Substitutions in a minibinder against an Eggerthellaceae molybdopterin-binding protein

Target, the molybdopterin-binding protein (possibly a single domain): MKAPYVGRTGEPLVFEGYASDFDRRITAIQLSLDQGEHWTTYPVEHADADRWVYWHFAYTPREAGAYRLKVRAVNDEGACSPSPAVHAFEVLD

Starting minibinder, 79 residues: SLNGLRKVIPGKFSKEFLNKLEELMKNTKKYLRKGEYEKALKDLKDFFIVVYSNLDEENQEKAVKLFSKQFKKVEKKIQ

Modelled complex:
């Protein structure tokens, strides 16, 4: 199932996906809705460097407008994704 | 040696699709460890193609930049 492109204020949206760092374990997934000013961190336990990490995030928008969800991964050396994944969506009243 | 490939893919994918990507990752790493850089590059490019084809345009641009750096690293070892 693809990530949502359109939502409504007061209604929860669920985003999901996968992450990998090829050679290193993923230890956290980080998400931002404010262009990377603030990041919410979700620890990942028991990740395997040879397998994708599944992540999901629920968000209920309170204002209409254009949104961009940024998602990045953190590896076992503390390094973040150099270029976060972006998912654009629109929220209607 | 490919530690710059922290990649996030939005969406939900089948188990078969994820297994294919994991096999390509494992094979790339295997060939890199053996010094078989041409085979490693081929599998890395195959991995990139699968990832790229499942991203929207904006994320495709980011993936090209990320993977191009890694292709160059492996190509230098061939030459």
């Amino acid at each position: 199932m693809k990530a949502p492109y359109v939502g409504r204020t007061g209604e929860p949206l669920v985003f999901e996906g996968y992450a990998s760092d090829f050679d290193r374990r993923i230890t956290a997934i980080q998400l931002s809705l404010d262009q990377g000013e603030h990041w919410t961190t979700y620890p990942v336990e028991h990740a395997d460097a040879d397998r994708w990490v599944y992540w999901h995030f629920a968000y209920t928008p309170r204002e209409a407008g254009a949104y961009r969800l940024k998602v990045r991964a953190v590896n076992d050396e503390g390094a973040c994704s150099p270029s976060p994944a972006v998912h654009a969506f629109e929220v209607l009243d | 040696s490919l530690n710059g490939l922290r990649k996030v893919i939005p969406g939900k994918f089948s188990k078969e699709f994820l297994n294919k990507l994991e096999e390509l990752m494992k094979n790339t790493k295997k060939y890199l460890r053996k010094g078989e850089y041409e085979k490693a590059l081929k599998d890395l490019k195959d991995f990139f193609i699968v990832v790229y084809s499942n991203l929207d345009e904006e994320n495709q641009e980011k993936a090209v930049k990320l993977f191009s750096k890694q292709f160059k690293k492996v190509e230098k070892k061939i030459q």

The site spans strands and loops of the target. A short binder strand pairs with the backbone of target Y18 and S20, while binder helices 1 and 2 cover target F22 and W52. Helix 3 reaches target R68, S83 and V86. All structures and effects on binding described here come from computation, not experiment. Each round is compared with the baseline, the best design up to that point.

Round 1. F47->Y raises computed binding and becomes the baseline. Either ring at this helix 2 position lies against target F22 and W52. Elsewhere, binder V51 gains contact with W52, while binder E22 stops packing there and F13 loses a backbone hydrogen bond to target Y18. The gain may reflect an adjusted fit around W52.

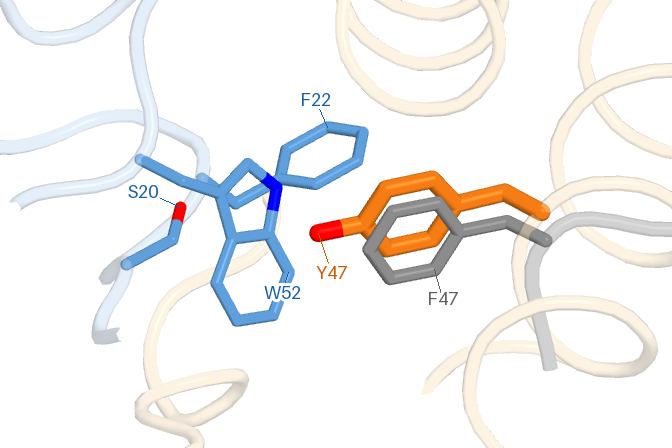
F47->Y, with the old side chain gray, the new one orange, and target S20, F22 and W52 blue. In every panel, a dashed line is a polar contact in that particular model; a bond that most other predictions lack is treated as absent in the text.

Round 2. L2->F leaves computed binding about level, and the baseline stands. Both residues in this N-terminal loop touch target F22 and hydrogen-bond through their backbone to target D23, so the ring appears to add little.

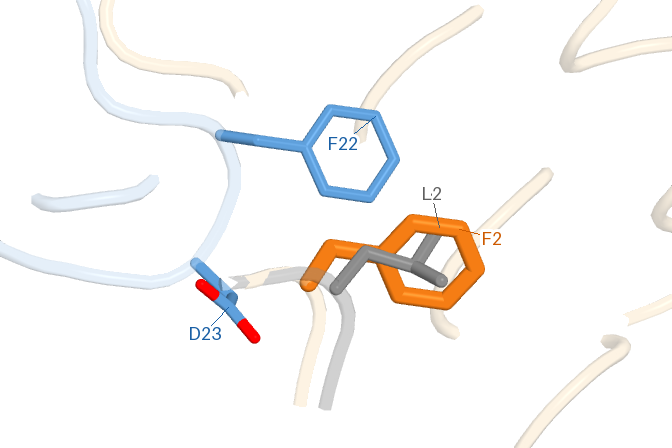
L2->F beside target F22 and D23.

Round 3. M25->Q matches the baseline in silico and is not kept. Methionine in helix 1 rests against target F22 and D50. Glutamine retains the F22 contact and hydrogen-bonds to target S20, W52 and the backbone of F22 and A49. These bonds may only repay the cost of removing an amide from water.

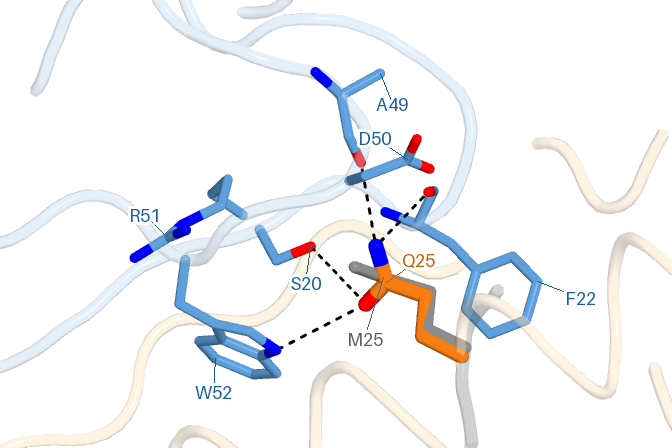
M25->Q among target S20, F22, A49, D50 and W52.

Round 4. With L18->W, computed binding goes down sharply, so leucine stays. This helix 1 position touches target Y18, and tryptophan also reaches target W52. Binder Y47 gains a hydrogen bond to W52, but binder E22 loses its bond to the W52 backbone. The bulky indole may disturb how the helix sits.

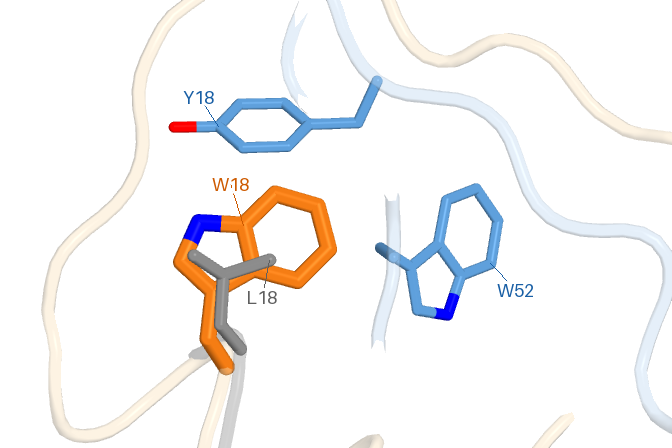
L18->W with target Y18 and W52.

Round 5. The pair K29->Y and N59->H underperforms by a wide margin in silico and is dropped. In helix 1, K29 forms a salt bridge with target D50 and hydrogen-bonds to the backbone of target F22 and A49. In helix 3, N59 touches target A85 and bonds to the V86 backbone. The variant cannot be placed reliably, leaving its contacts and each substitution's share of the loss unknown.

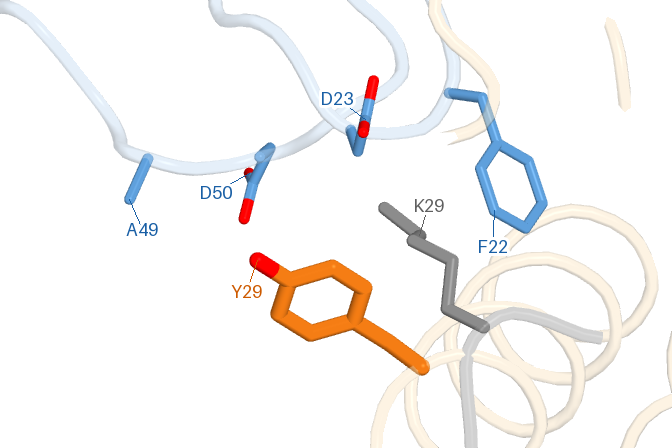
K29->Y near target F22, D23, A49 and D50.

Round 6. K29->N alone sends computed binding far down and is rejected. Again there is no dependable model of the complex. Asparagine is short and neutral, so the result suggests that lysine's reach and charge matter at target D50 and the neighbouring backbone.

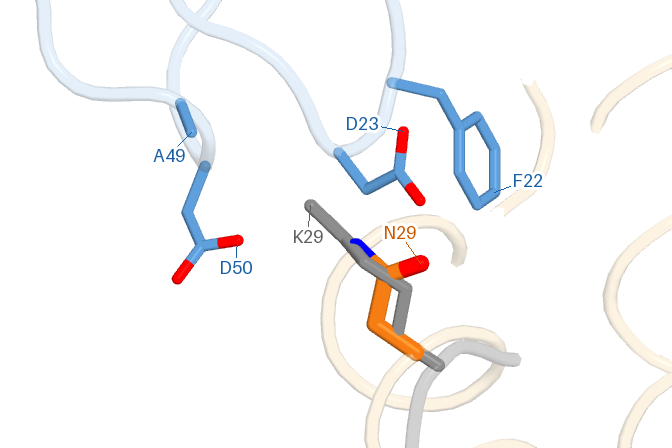
K29->N near target F22, D23, A49 and D50.

Round 7. After E22->R, computed binding is essentially unchanged, and glutamate is retained. This helix 1 residue forms a salt bridge with target R51 and bonds to the backbone of target W52. Arginine gives up both and lies against target D50 and R51, close to a like charge. A new hydrogen bond from binder Y47 to W52 may help compensate.

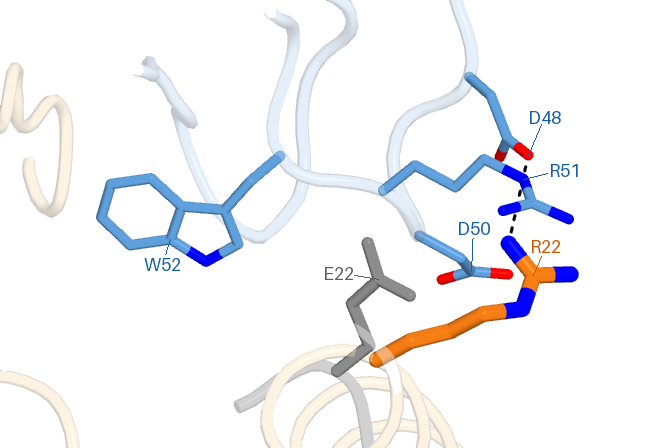
E22->R with target D48, D50, R51 and W52.

Round 8. K62->T is neutral in silico and is not adopted. Threonine preserves the helix 3 contact with target S83 but lacks lysine's hydrogen bond to the target P84 backbone, which therefore seems dispensable.

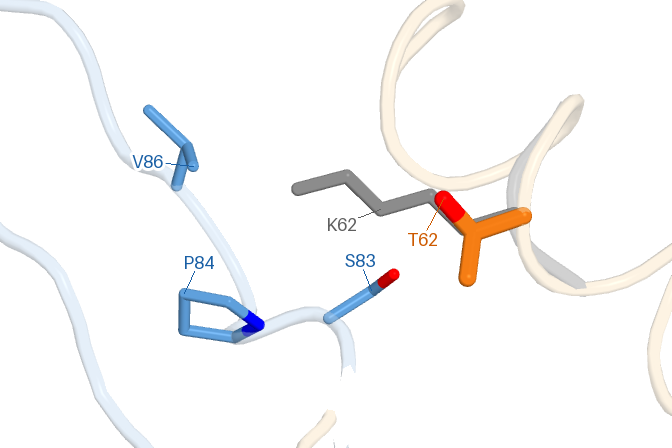
K62->T beside target S83, P84 and V86.

Round 9. M25->Y underperforms heavily in silico, and methionine remains. Tyrosine touches target F22 but no longer D50. Binder T28 and K29 also lose their packing against F22, and K29 loses its bond to the target A49 backbone. A rigid ring probably displaces these neighbours, whereas flexible methionine or glutamine fits.

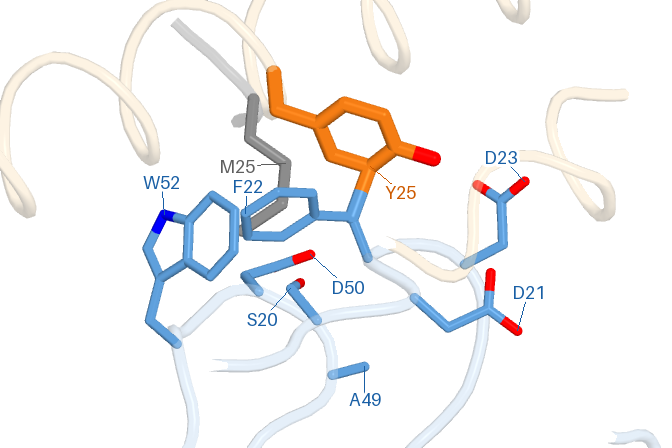
M25->Y among target S20, F22, A49, D50 and W52.

Round 10. With N3->K and K7->I together, computed binding goes up, and both enter the baseline. Loop residue N3 has no consistent partner, whereas K3 forms a salt bridge with target E77. On the binder strand, I7 keeps lysine's backbone pairing with target S20 and its contact with W52. The new charge pair or isoleucine's preference for strands could account for the gain, but neither is tested alone.

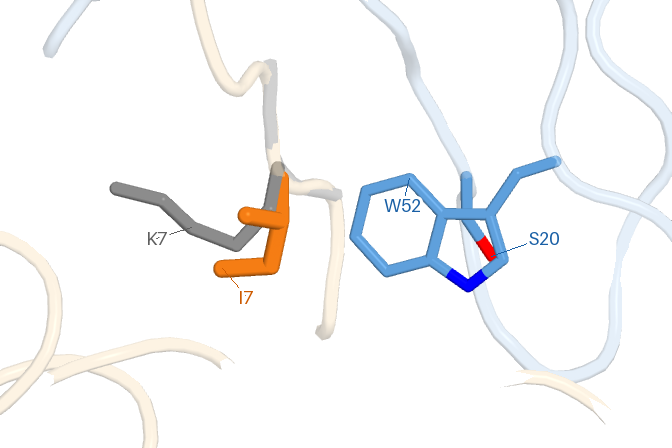
K7->I with target S20 and W52.

Round 11. Combining L5->S with L44->F lowers computed binding, so neither is kept. Both leucines, one in the N-terminal loop and one in helix 2, touch target F22. Phenylalanine maintains that contact, while serine keeps only a backbone hydrogen bond to target D21. Reduced nonpolar cover for F22 is a plausible cause, although crowding at binder position 44 is not excluded.

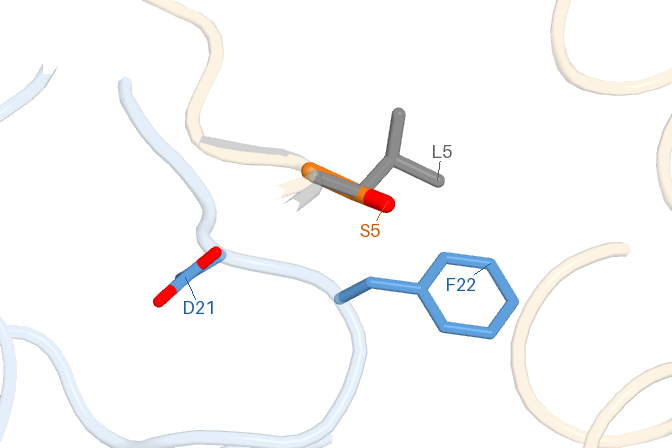
L5->S beside target D21 and F22.

Round 12. P10->Y with M25->F underperforms in silico and is set aside. Proline on the binder strand only grazes the target, while tyrosine contacts a patch including target W55 and V71 and bonds to the backbone of L69, A85 and H87. Binder F25 still touches target F22 and D50, but binder K29 loses its hydrogen bonds to the target backbone. The resemblance to round 9 points to the ring at position 25, without isolating it.

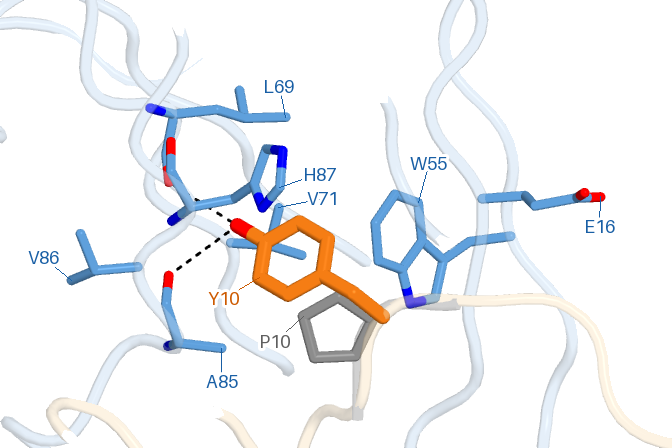
P10->Y among target W55, L69, V71, A85 and H87.

Round 13. I7->V has little effect on computed binding, and the baseline is unchanged. Valine, also beta-branched, preserves the pairing with target S20 and the contact with target W52.

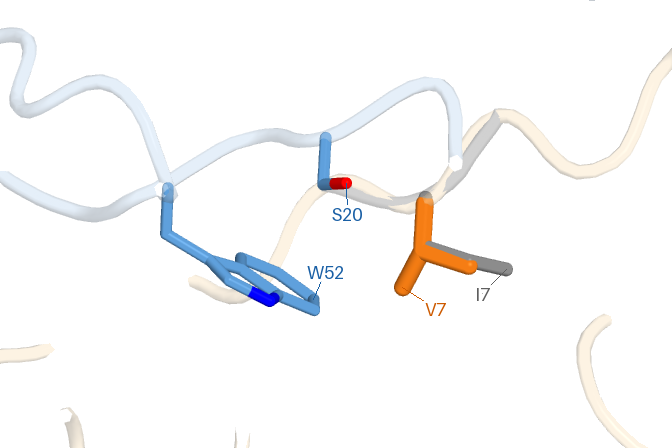
I7->V with target S20 and W52.

Round 14. L2->M performs on a par with the baseline in silico and is not carried forward. Methionine repeats leucine's contacts with target F22 and D23. Together with round 2, this suggests that several sizeable hydrophobic residues serve equally here.

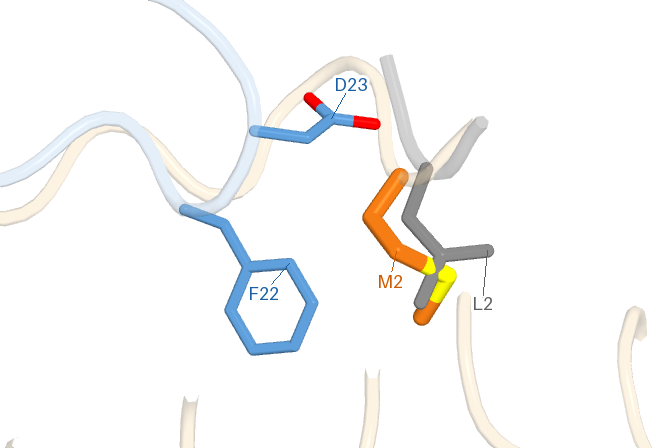
L2->M beside target F22 and D23.

Round 15. Under I9->V, computed binding holds steady, and isoleucine stays. The smaller strand residue still pairs with the backbone of target Y18 and touches target W52, so the extra carbon seems unnecessary.

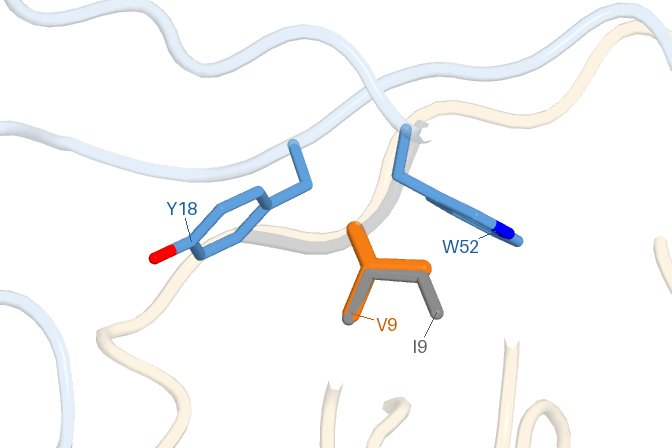
I9->V with target Y18 and W52.

Round 16. K12->L with K62->W outperforms the baseline in silico and replaces it. In the loop after the binder strand, lysine packs only against target E16, whereas leucine also packs against M1, Y18 and Y54. In helix 3, tryptophan keeps the contact with target S83 and trades the P84 hydrogen bond for contact with A85. Both extend nonpolar packing, and either may be responsible.

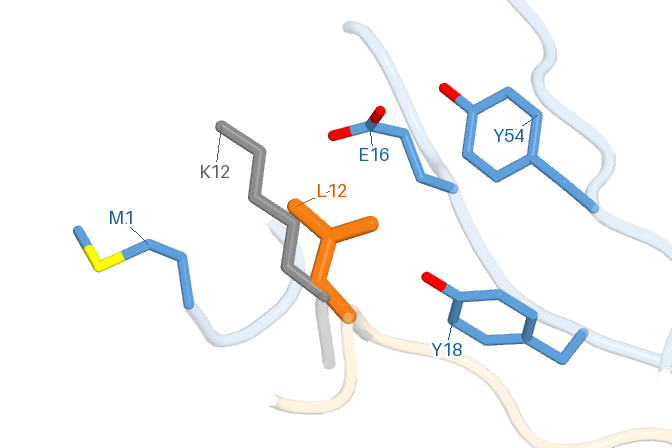
K12->L among target M1, E16, Y18 and Y54.

Round 17. F13->P moves computed binding up and joins the baseline. Both loop residues touch target Y18, and binder R6 loses a backbone hydrogen bond to target D21, so the contacts do not explain the gain. Proline may hold the loop in a suitable shape.

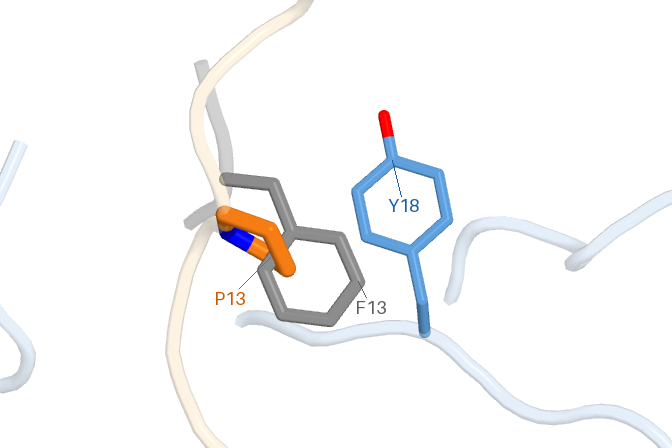
F13->P beside target Y18.

Round 18. I7->V, repeated on the current baseline, again leaves computed binding about the same and is not kept. The contacts with target S20 and W52 persist. Nearby, binder R6 regains its backbone bond to target D21 but loses one to S81 and its contact with N75.

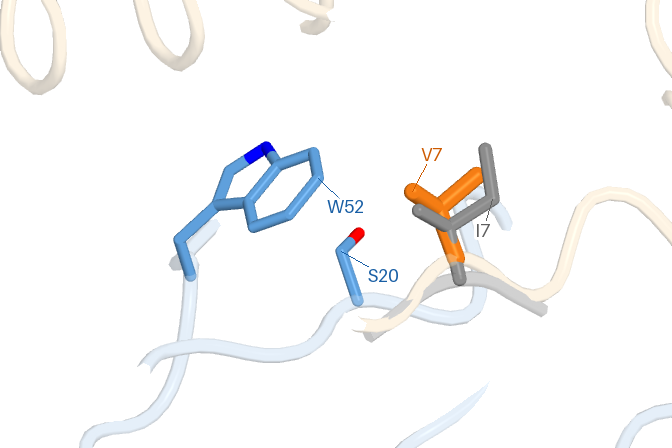
I7->V with target S20 and W52.

The best design overall comes from round 17 and carries N3->K, K7->I, K12->L, F13->P, F47->Y and K62->W. It far outperforms the start in silico, and its interface is predicted with confidence.

Final sequence: SLKGLRIVIPGLPSKEFLNKLEELMKNTKKYLRKGEYEKALKDLKDYFIVVYSNLDEENQEWAVKLFSKQFKKVEKKIQ

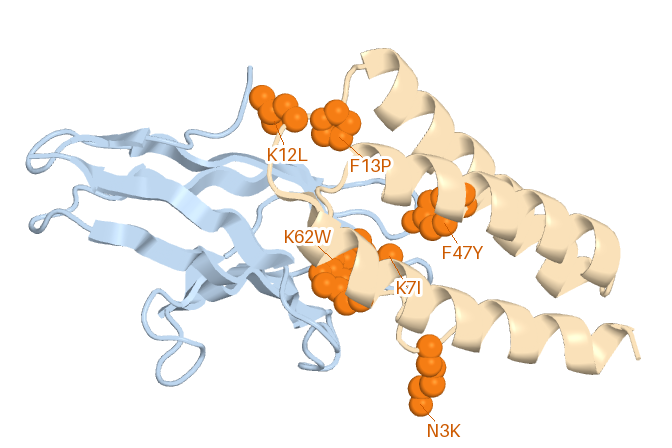
The final complex, with the target pale blue, the binder pale orange and side chains that differ from the start as orange spheres.

The predictions favor a binder that pairs a strand with the target and encloses target F22 and W52. Binder positions 7 and 9 accept isoleucine or valine, and V8 lies against target W55 and V71. Binder L2, L5 and M25 provide nonpolar cover for F22. Tyrosine is preferred to phenylalanine at binder position 47, where it spans both target rings and, in the final model, hydrogen-bonds to W52. Lysine is favored at binder position 29, facing target D50. Binder R6 and E58 form further salt bridges with target D21 and R68, though neither is varied.

At the edges, the predictions favor proline at binder position 13 and, as a pair, hydrophobic L12 and W62. Binder K3 is supported only together with I7, and its salt bridge does not persist in the final model. The changes to avoid, as computed, are tryptophan at 18, an aromatic ring at 25, loss of lysine at 29, and serine at 5 combined with phenylalanine at 44. Added contacts alone do not ensure higher predicted binding, particularly when existing hydrogen bonds are lost.